# Mutational analysis of a minibinder against the toxin RelE

Target, the bacterial addiction module toxin RelE: MNHKADPPRRYRIHPSNRYERDIGKLKKSGANLQKLEWVIDALVAGKVLPDRYKDHELRGILKGIRECHIAPDWLLMYRKDNQKLILLLVRTGSHRDVLGIE

Starting design, a helical minibinder of 86 residues: NMTVEERVRRLKRRLRALGLRPGLAEYAEIAMEAERMSEADEDRYLTRIERYLDELERSGGRATDEEVEAAFARELEAVLAESAAQ

Co-folded model of the target and the binder:
Amino acid sequence: MNHKADPPRRYRIHPSNRYERDIGKLKKSGANLQKLEWVIDALVAGKVLPDRYKDHELRGILKGIRECHIAPDWLLMYRKDNQKLILLLVRTGSHRDVLGIE
Amino acid sequence: NMTVEERVRRLKRRLRALGLRPGLAEYAEIAMEAERMSEADEDRYLTRIERYLDELERSGGRATDEEVEAAFARELEAVLAESAAQ
């Protein structure tokens, strides 16, 4: 018998040390982390994000890293390892905090 | 004895002094995090890009942001290739 389409993959979350510091800053600023958690849950489940999140792969030195917009000035940078099923959370926060724009 | 954080902060100052985008140092830091580099590989990578900036400063600092980013990417690939060969 044929298998039906496989369920979406589930990834294990691995936050980087810098991501954890980014979260601490967001908590101190009173950011609504529910928005971020919803996006992470979708990524853990292997779902494609809706177009409004502008999810895309970065180029150049950052190739292999994906970026999406939790809100207009709120980025999430992440990387998926499809062999090990790891969702690496790399950075999150404003363009200023993440990209070092003065 | 300098931490990665301190070295990145210093790279930002050096880039700014050269008229380049200081955010290029953040890109290097992000790349190291995303590759989950060991401390030894981080040191090797930062040393390579610090040397690149040493030469740029000596030559009068004529590179574009795009050229510097390409150099940082090239040095990253070199460190990753050396690590994989071990």

The site on RelE combined nonpolar residues from a loop (Ile61, Leu62, Ile65), the strands (Met77, Leu88, Val90) and a short helix (Val98, Leu99) with polar ones such as His14, Arg18, Arg79 and Glu102. All structures and binding changes were predicted computationally, and none was measured in the laboratory.

The binder engaged this surface mainly through helix 2, where Glu26, Tyr27, Ile30, Ala31, Glu33 and Ala34 lay against the target, and Glu29 and Glu35 formed salt bridges with target Arg18 and Arg79. Binder Arg16 in helix 1, Arg36 in a loop, and Glu69 and Ala73 in helix 4 completed the interface. Each candidate carried one binder mutation, made in the running best and compared with it.

## E26S

Binder Glu26, in helix 2, rested against target Leu99 and Gly100. The predicted affinity for E26S was essentially unaltered, and the starting design remained the running best. Serine still touched Leu99 and hydrogen-bonded to its backbone. Elsewhere, binder Tyr27 and Glu33 reached target Leu99 and Ser16, while binder Arg36 and Glu69 left target His14 and Ile61. These gains and losses may have cancelled.

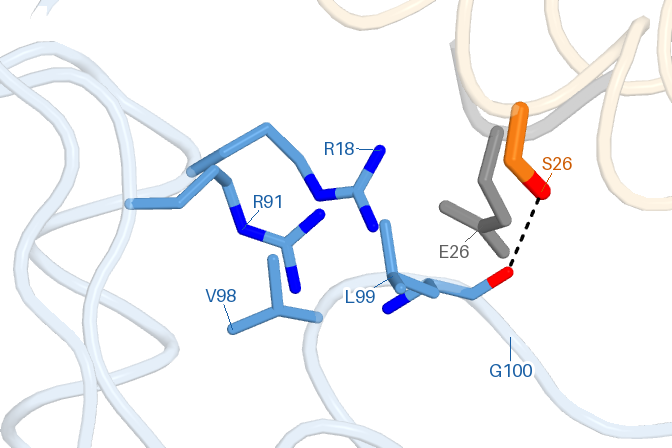
E26S, with the old side chain in gray, the new one in orange, and target residues including Val98, Leu99 and Gly100 in blue. Here and below, any dashes link polar atoms that lie close in one sampled model; the text goes by what most predictions agree on, which may be fewer bonds.

## R36H

Binder Arg36, in the loop after helix 2, lay across target His14 and Leu88. Next to the running best, the R36H variant was predicted to bind worse, and it was set aside. Histidine kept only the Leu88 contact, and binder Glu26 parted from target Leu99 and Gly100. A short ring probably could not reproduce the reach of arginine.

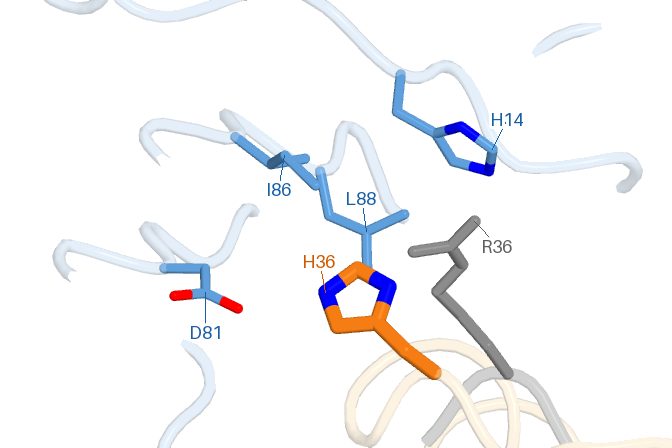
R36H beside target His14, Asp81, Ile86 and Leu88.

## A34R

Binder Ala34, in helix 2, touched target Ile65 and Val90, and its backbone hydrogen-bonded to target Arg79. Carrying A34R, the binder was impaired in predicted binding, so the mutation was dropped. Arginine touched Ile65 and bonded to the target backbone at Ile61 and Lys63, but binder Glu35 lost its salt bridge to Arg79. The new bonds apparently did not compensate for a bulky cation in a confined space.

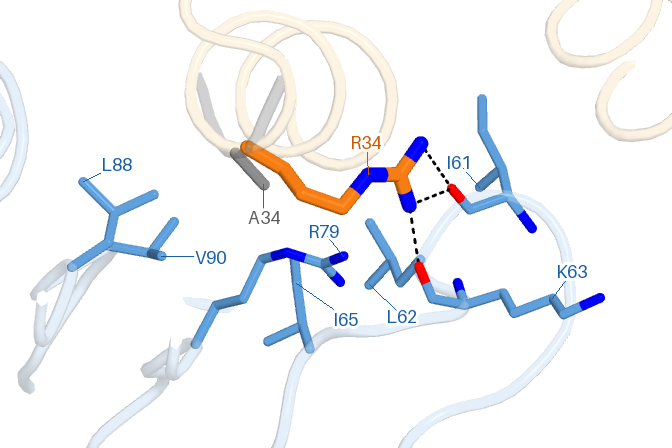
A34R among target Ile61, Lys63, Ile65, Arg79 and Val90.

## R36A

This mutation reduced binder Arg36, the partner of target His14 and Leu88, to a methyl side chain. With R36A in place, computed binding fell sharply, and arginine was retained. Alanine made no stable contact with RelE, suggesting that this loop needed a long side chain to reach the strands.

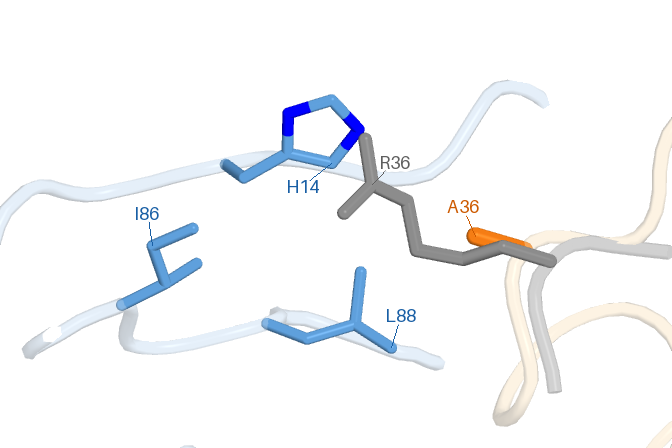
R36A with target His14, Ile86 and Leu88.

## E35N

Binder Glu35, at the end of helix 2, formed a salt bridge with target Arg79. E35N yielded a binder predicted to be about equivalent to the running best, and was not adopted. Asparagine only grazed Arg79. Binder Glu26 lost target Leu99 and Gly100, binder Ile30 lost target Met77, and binder Arg36 approached the like charge of target Lys84. The contacts did not explain why this cost so little, although the salt bridge appeared dispensable.

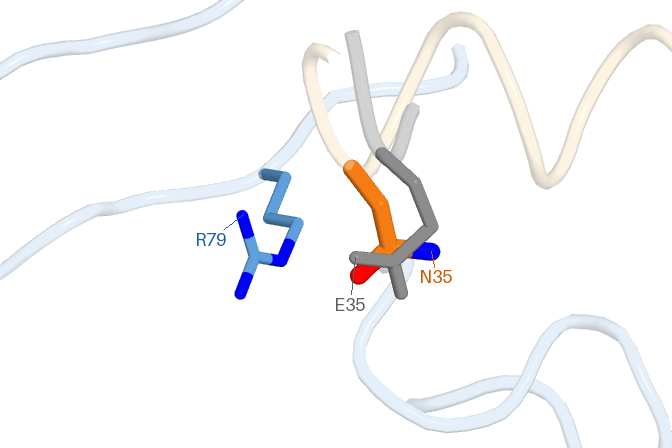
E35N opposite target Arg79.

## A34G

The methyl group of binder Ala34 sat against target Ile65 and Val90. The predicted affinity for A34G was improved, and this candidate became the running best. Glycine gave up both nonpolar contacts but kept the backbone hydrogen bond to target Arg79. No new contact accounted for the gain, and glycine usually destabilizes helices. Removing the methyl may have let helix 2 settle more comfortably, consistent with the penalty for arginine here.

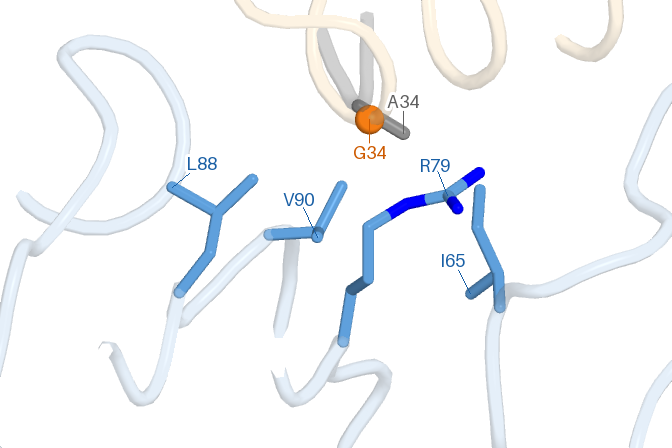
A34G near target Ile65, Arg79, Leu88 and Val90.

## L76V

Binder Leu76, in helix 4, made only glancing contact with target Ile61. Next to the running best, the L76V variant bound worse in the prediction and was discarded. Valine was similarly marginal to Ile61, so the interface offered no explanation. A shorter, beta-branched residue may have supported the binder's own helical fold less well.

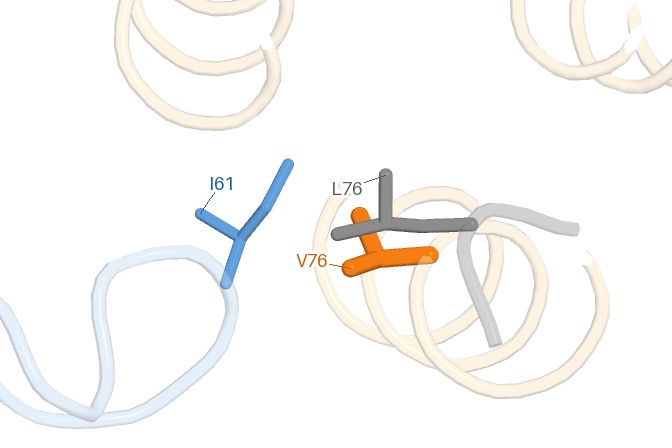
L76V alongside target Ile61.

## R36Y

In the running best, binder Arg36 leaned on target Leu88. Carrying R36Y, the binder was impaired in modelled binding, and the mutation was not kept. Tyrosine met target His14 instead of Leu88, and binder Tyr27 lost its contact with target Ile61. Bulk alone seemed a poor substitute for a flexible, charged side chain.

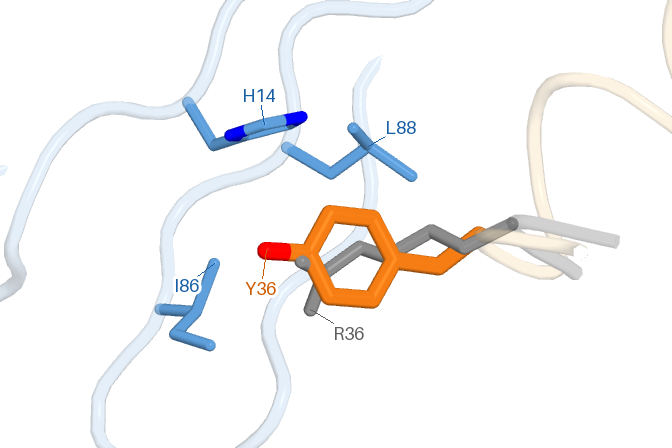
R36Y facing target His14, Ile86 and Leu88.

## A31S

Binder Ala31, in helix 2, nestled against target Ile61. With A31S in place, predicted binding fell steeply, so alanine stayed. Serine merely brushed target Ile61 and Leu62. Its hydroxyl probably had to shed water beside these nonpolar residues without finding a hydrogen-bond partner in return.

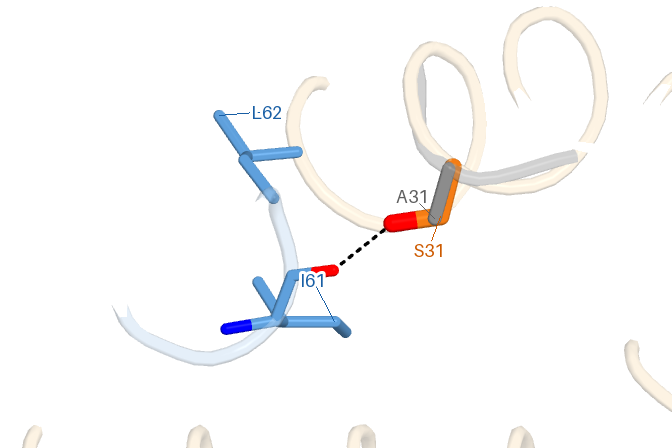
A31S next to target Ile61 and Leu62.

## E26L

Binder Glu26 bordered target Leu99 and Gly100, where the short target helix gave way to a loop. E26L yielded a much looser predicted binder and was rejected. The complex could not be modelled reliably, leaving no new contacts to interpret. Since serine had been tolerated, the exposed target backbone may have favored a polar neighbor.

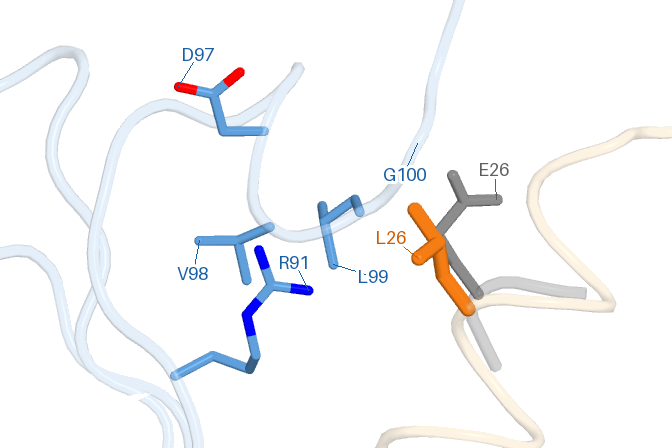
E26L with target Arg91, Val98, Leu99 and Gly100.

## I30L

Binder Ile30, midway along helix 2, fitted against target Leu62 and Met77. The computed affinity for I30L was severely compromised, and isoleucine was retained. No dependable binding arrangement emerged, so the cause remained uncertain. Because the two residues are isomers, the result suggested that side-chain shape mattered here beyond size or hydrophobicity.

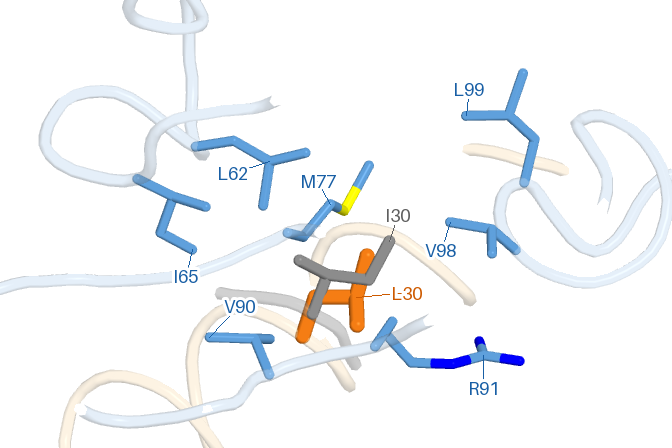
I30L amid target Leu62, Ile65, Met77, Val90 and Val98.

## I30Y

Here a polar aromatic residue replaced binder Ile30, which contacted target Leu62 and Met77. Next to the running best, the I30Y variant was predicted to bind far worse, and it went no further. Tyrosine touched target Met77 and Arg91 and hydrogen-bonded to Arg91 and the Val98 backbone. However, it left Leu62, and binder Glu26 left target Leu99. Added polar bonds apparently could not replace a close nonpolar fit.

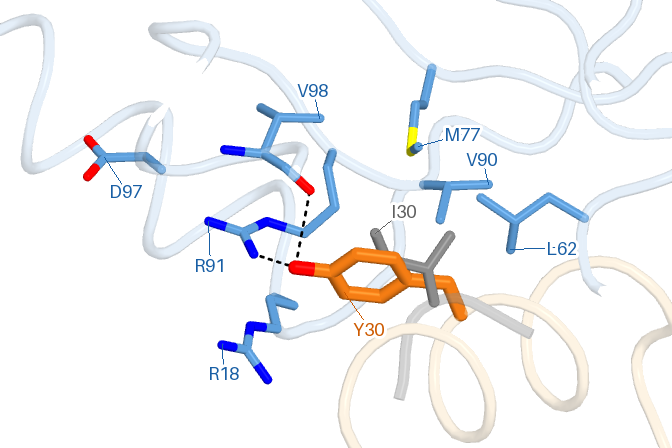
I30Y among target Leu62, Met77, Arg91 and Val98.

## R36K

This mutation preserved the positive charge of binder Arg36, which rested on target Leu88. Carrying R36K, the binder was expected to bind less well, and the running best stood. Lysine kept the Leu88 contact and hydrogen-bonded to target His14, so the contacts alone did not explain the decline. The broad, flat guanidinium group of arginine may have covered this surface better than an amine.

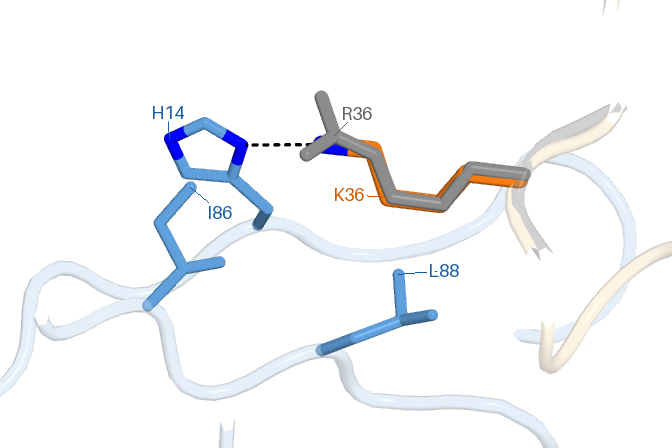
R36K near target His14, Ile86 and Leu88.

## E5Y

Binder Glu5, in helix 1, lay at the fringe of the interface and scarcely reached target Arg21. With E5Y in place, modelled binding fell, and the mutation was abandoned. Tyrosine made similarly faint contact with target Arg18. Removing a negative charge near these arginines may have weakened longer-range attraction.

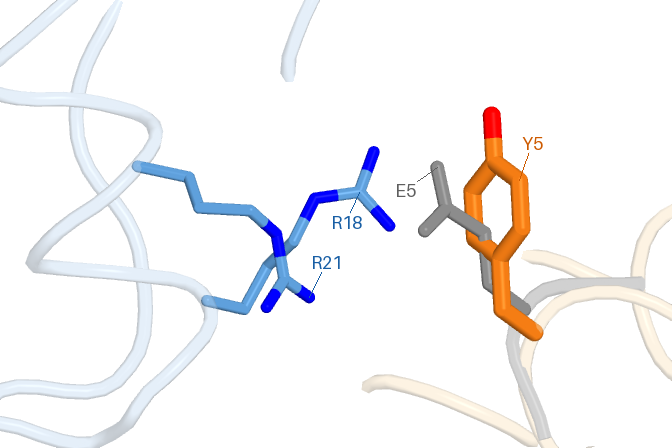
E5Y with target Arg18 and Arg21.

## Y27L

Binder Tyr27, in helix 2, covered target Ile61 and Leu62. Y27L yielded a tighter predicted binder and joined A34G in the running best. Leucine contacted the same target residues, so the gain was not traceable to a new partner. A compact aliphatic side chain plausibly fitted this nonpolar loop better than a phenol ring.

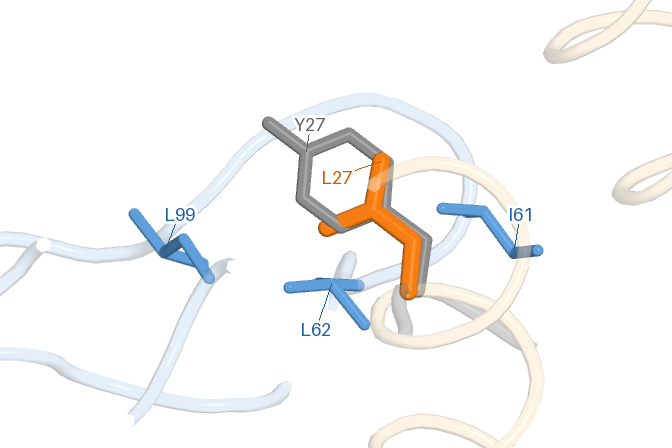
Y27L beside target Ile61, Leu62 and Leu99.

## E26N

Binder Glu26 still lay against target Leu99 and Gly100. The predicted affinity for E26N was improved, and the mutation was carried forward with Y27L+A34G. Asparagine retained the Leu99 contact and hydrogen-bonded to the backbone of target Val98, which binder Ile30 now also touched. Unlike a carboxylate, an amide can donate a hydrogen bond to a free carbonyl at a helix end. Serine had bonded to the neighboring backbone without benefit, so the exact geometry, the added packing or the intervening mutations probably mattered too.

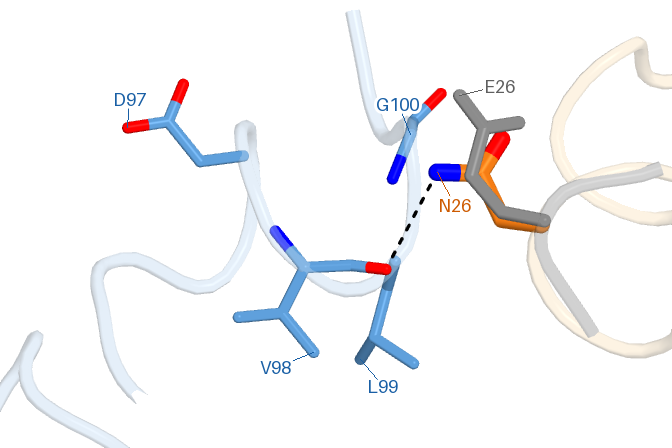
E26N opposite target Asp97, Val98, Leu99 and Gly100.

## N26W

Binder Asn26 bonded to the target backbone at Val98 and touched Leu99. Next to the running best, the N26W variant was computed to bind much worse, so asparagine remained. Tryptophan spread over target Val98, Leu99 and Gly100, but the hydrogen bond disappeared, as did the contact between binder Ile30 and Val98. The large ring may have held this target segment away from helix 2.

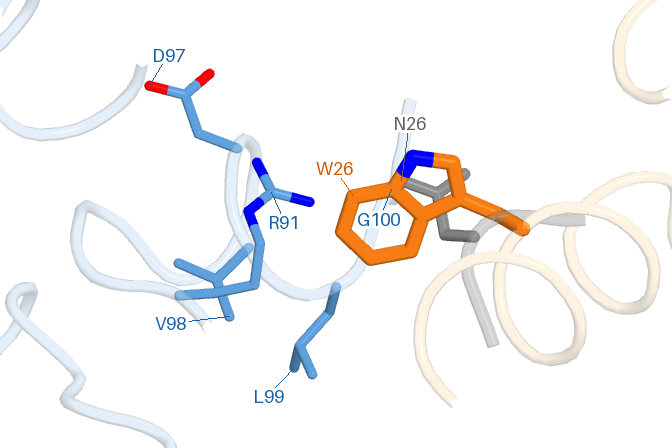
N26W alongside target Arg91, Val98, Leu99 and Gly100.

## E77N

Binder Glu77, in helix 4, had no persistent contact with RelE. Carrying E77N, the binder was essentially unchanged in predicted binding, and the mutation was not taken up. Asparagine likewise found no steady partner, suggesting that this position contributed little to recognition.

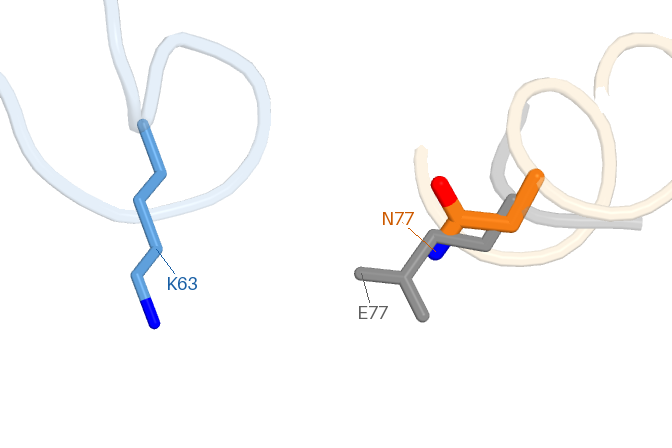
E77N with target Lys63.

## G23A

Binder Gly23, early in helix 2, lightly touched target Leu99 and Gly100. With G23A in place, computed binding stayed roughly level, and glycine was kept. Alanine skimmed the same residues and target Ile101, while binder Asn26 lost its hydrogen bond to target Val98. The greater helix propensity of alanine may have offset that loss.

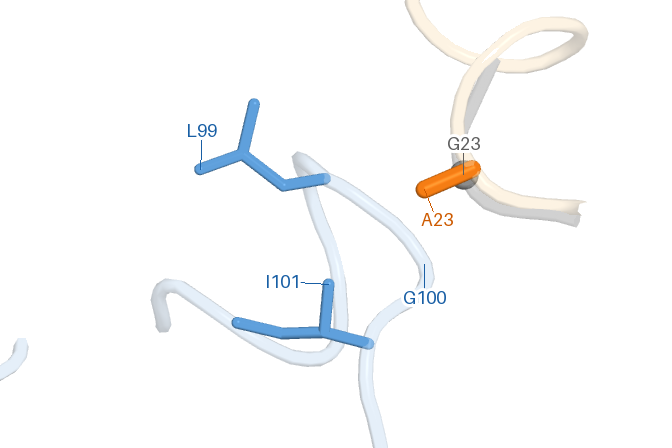
G23A near target Leu99, Gly100 and Ile101.

## E26N+Y27L+A34G

The best design overall combined E26N+Y27L+A34G, all in helix 2. It was predicted to bind far better than the starting design, and its interface was modelled with confidence.

Final sequence: NMTVEERVRRLKRRLRALGLRPGLANLAEIAMEGERMSEADEDRYLTRIERYLDELERSGGRATDEEVEAAFARELEAVLAESAAQ

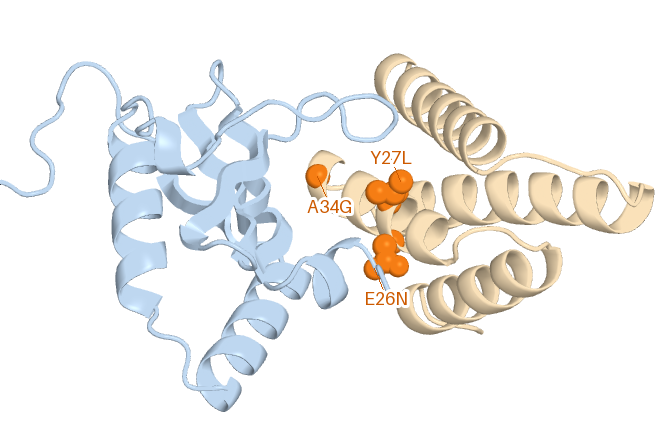
The whole final complex, with RelE in pale blue, the binder in pale orange and the side chains changed by E26N+Y27L+A34G as orange spheres.

Taken together, the predictions favored a closely fitting aliphatic face on binder helix 2: Leu27 against target Ile61 and Leu62, Ile30 against target Leu62, Met77 and Val98, and Ala31 against target Ile61. At one end of this face, position 26 was best served by a small polar residue, asparagine, bonded to the target backbone. At the other, position 34 did best as glycine, and position 36 as arginine reaching target His14 and Leu88. Binder Arg16, Glu29 and Glu35 supplied salt bridges to target Glu102, Arg18 and Arg79, although only Glu35 was varied, and it appeared replaceable.

The predictions most strongly disfavored altered branching or an aromatic ring at binder position 30, a hydroxyl at 31, large hydrophobic residues at 26 and truncation at 36. They also disfavored the other replacements tried at 36, arginine at 34, and the peripheral mutations E5Y and L76V. Across the site, they rewarded side chains of suitable size and shape more consistently than additional contacts or hydrogen bonds.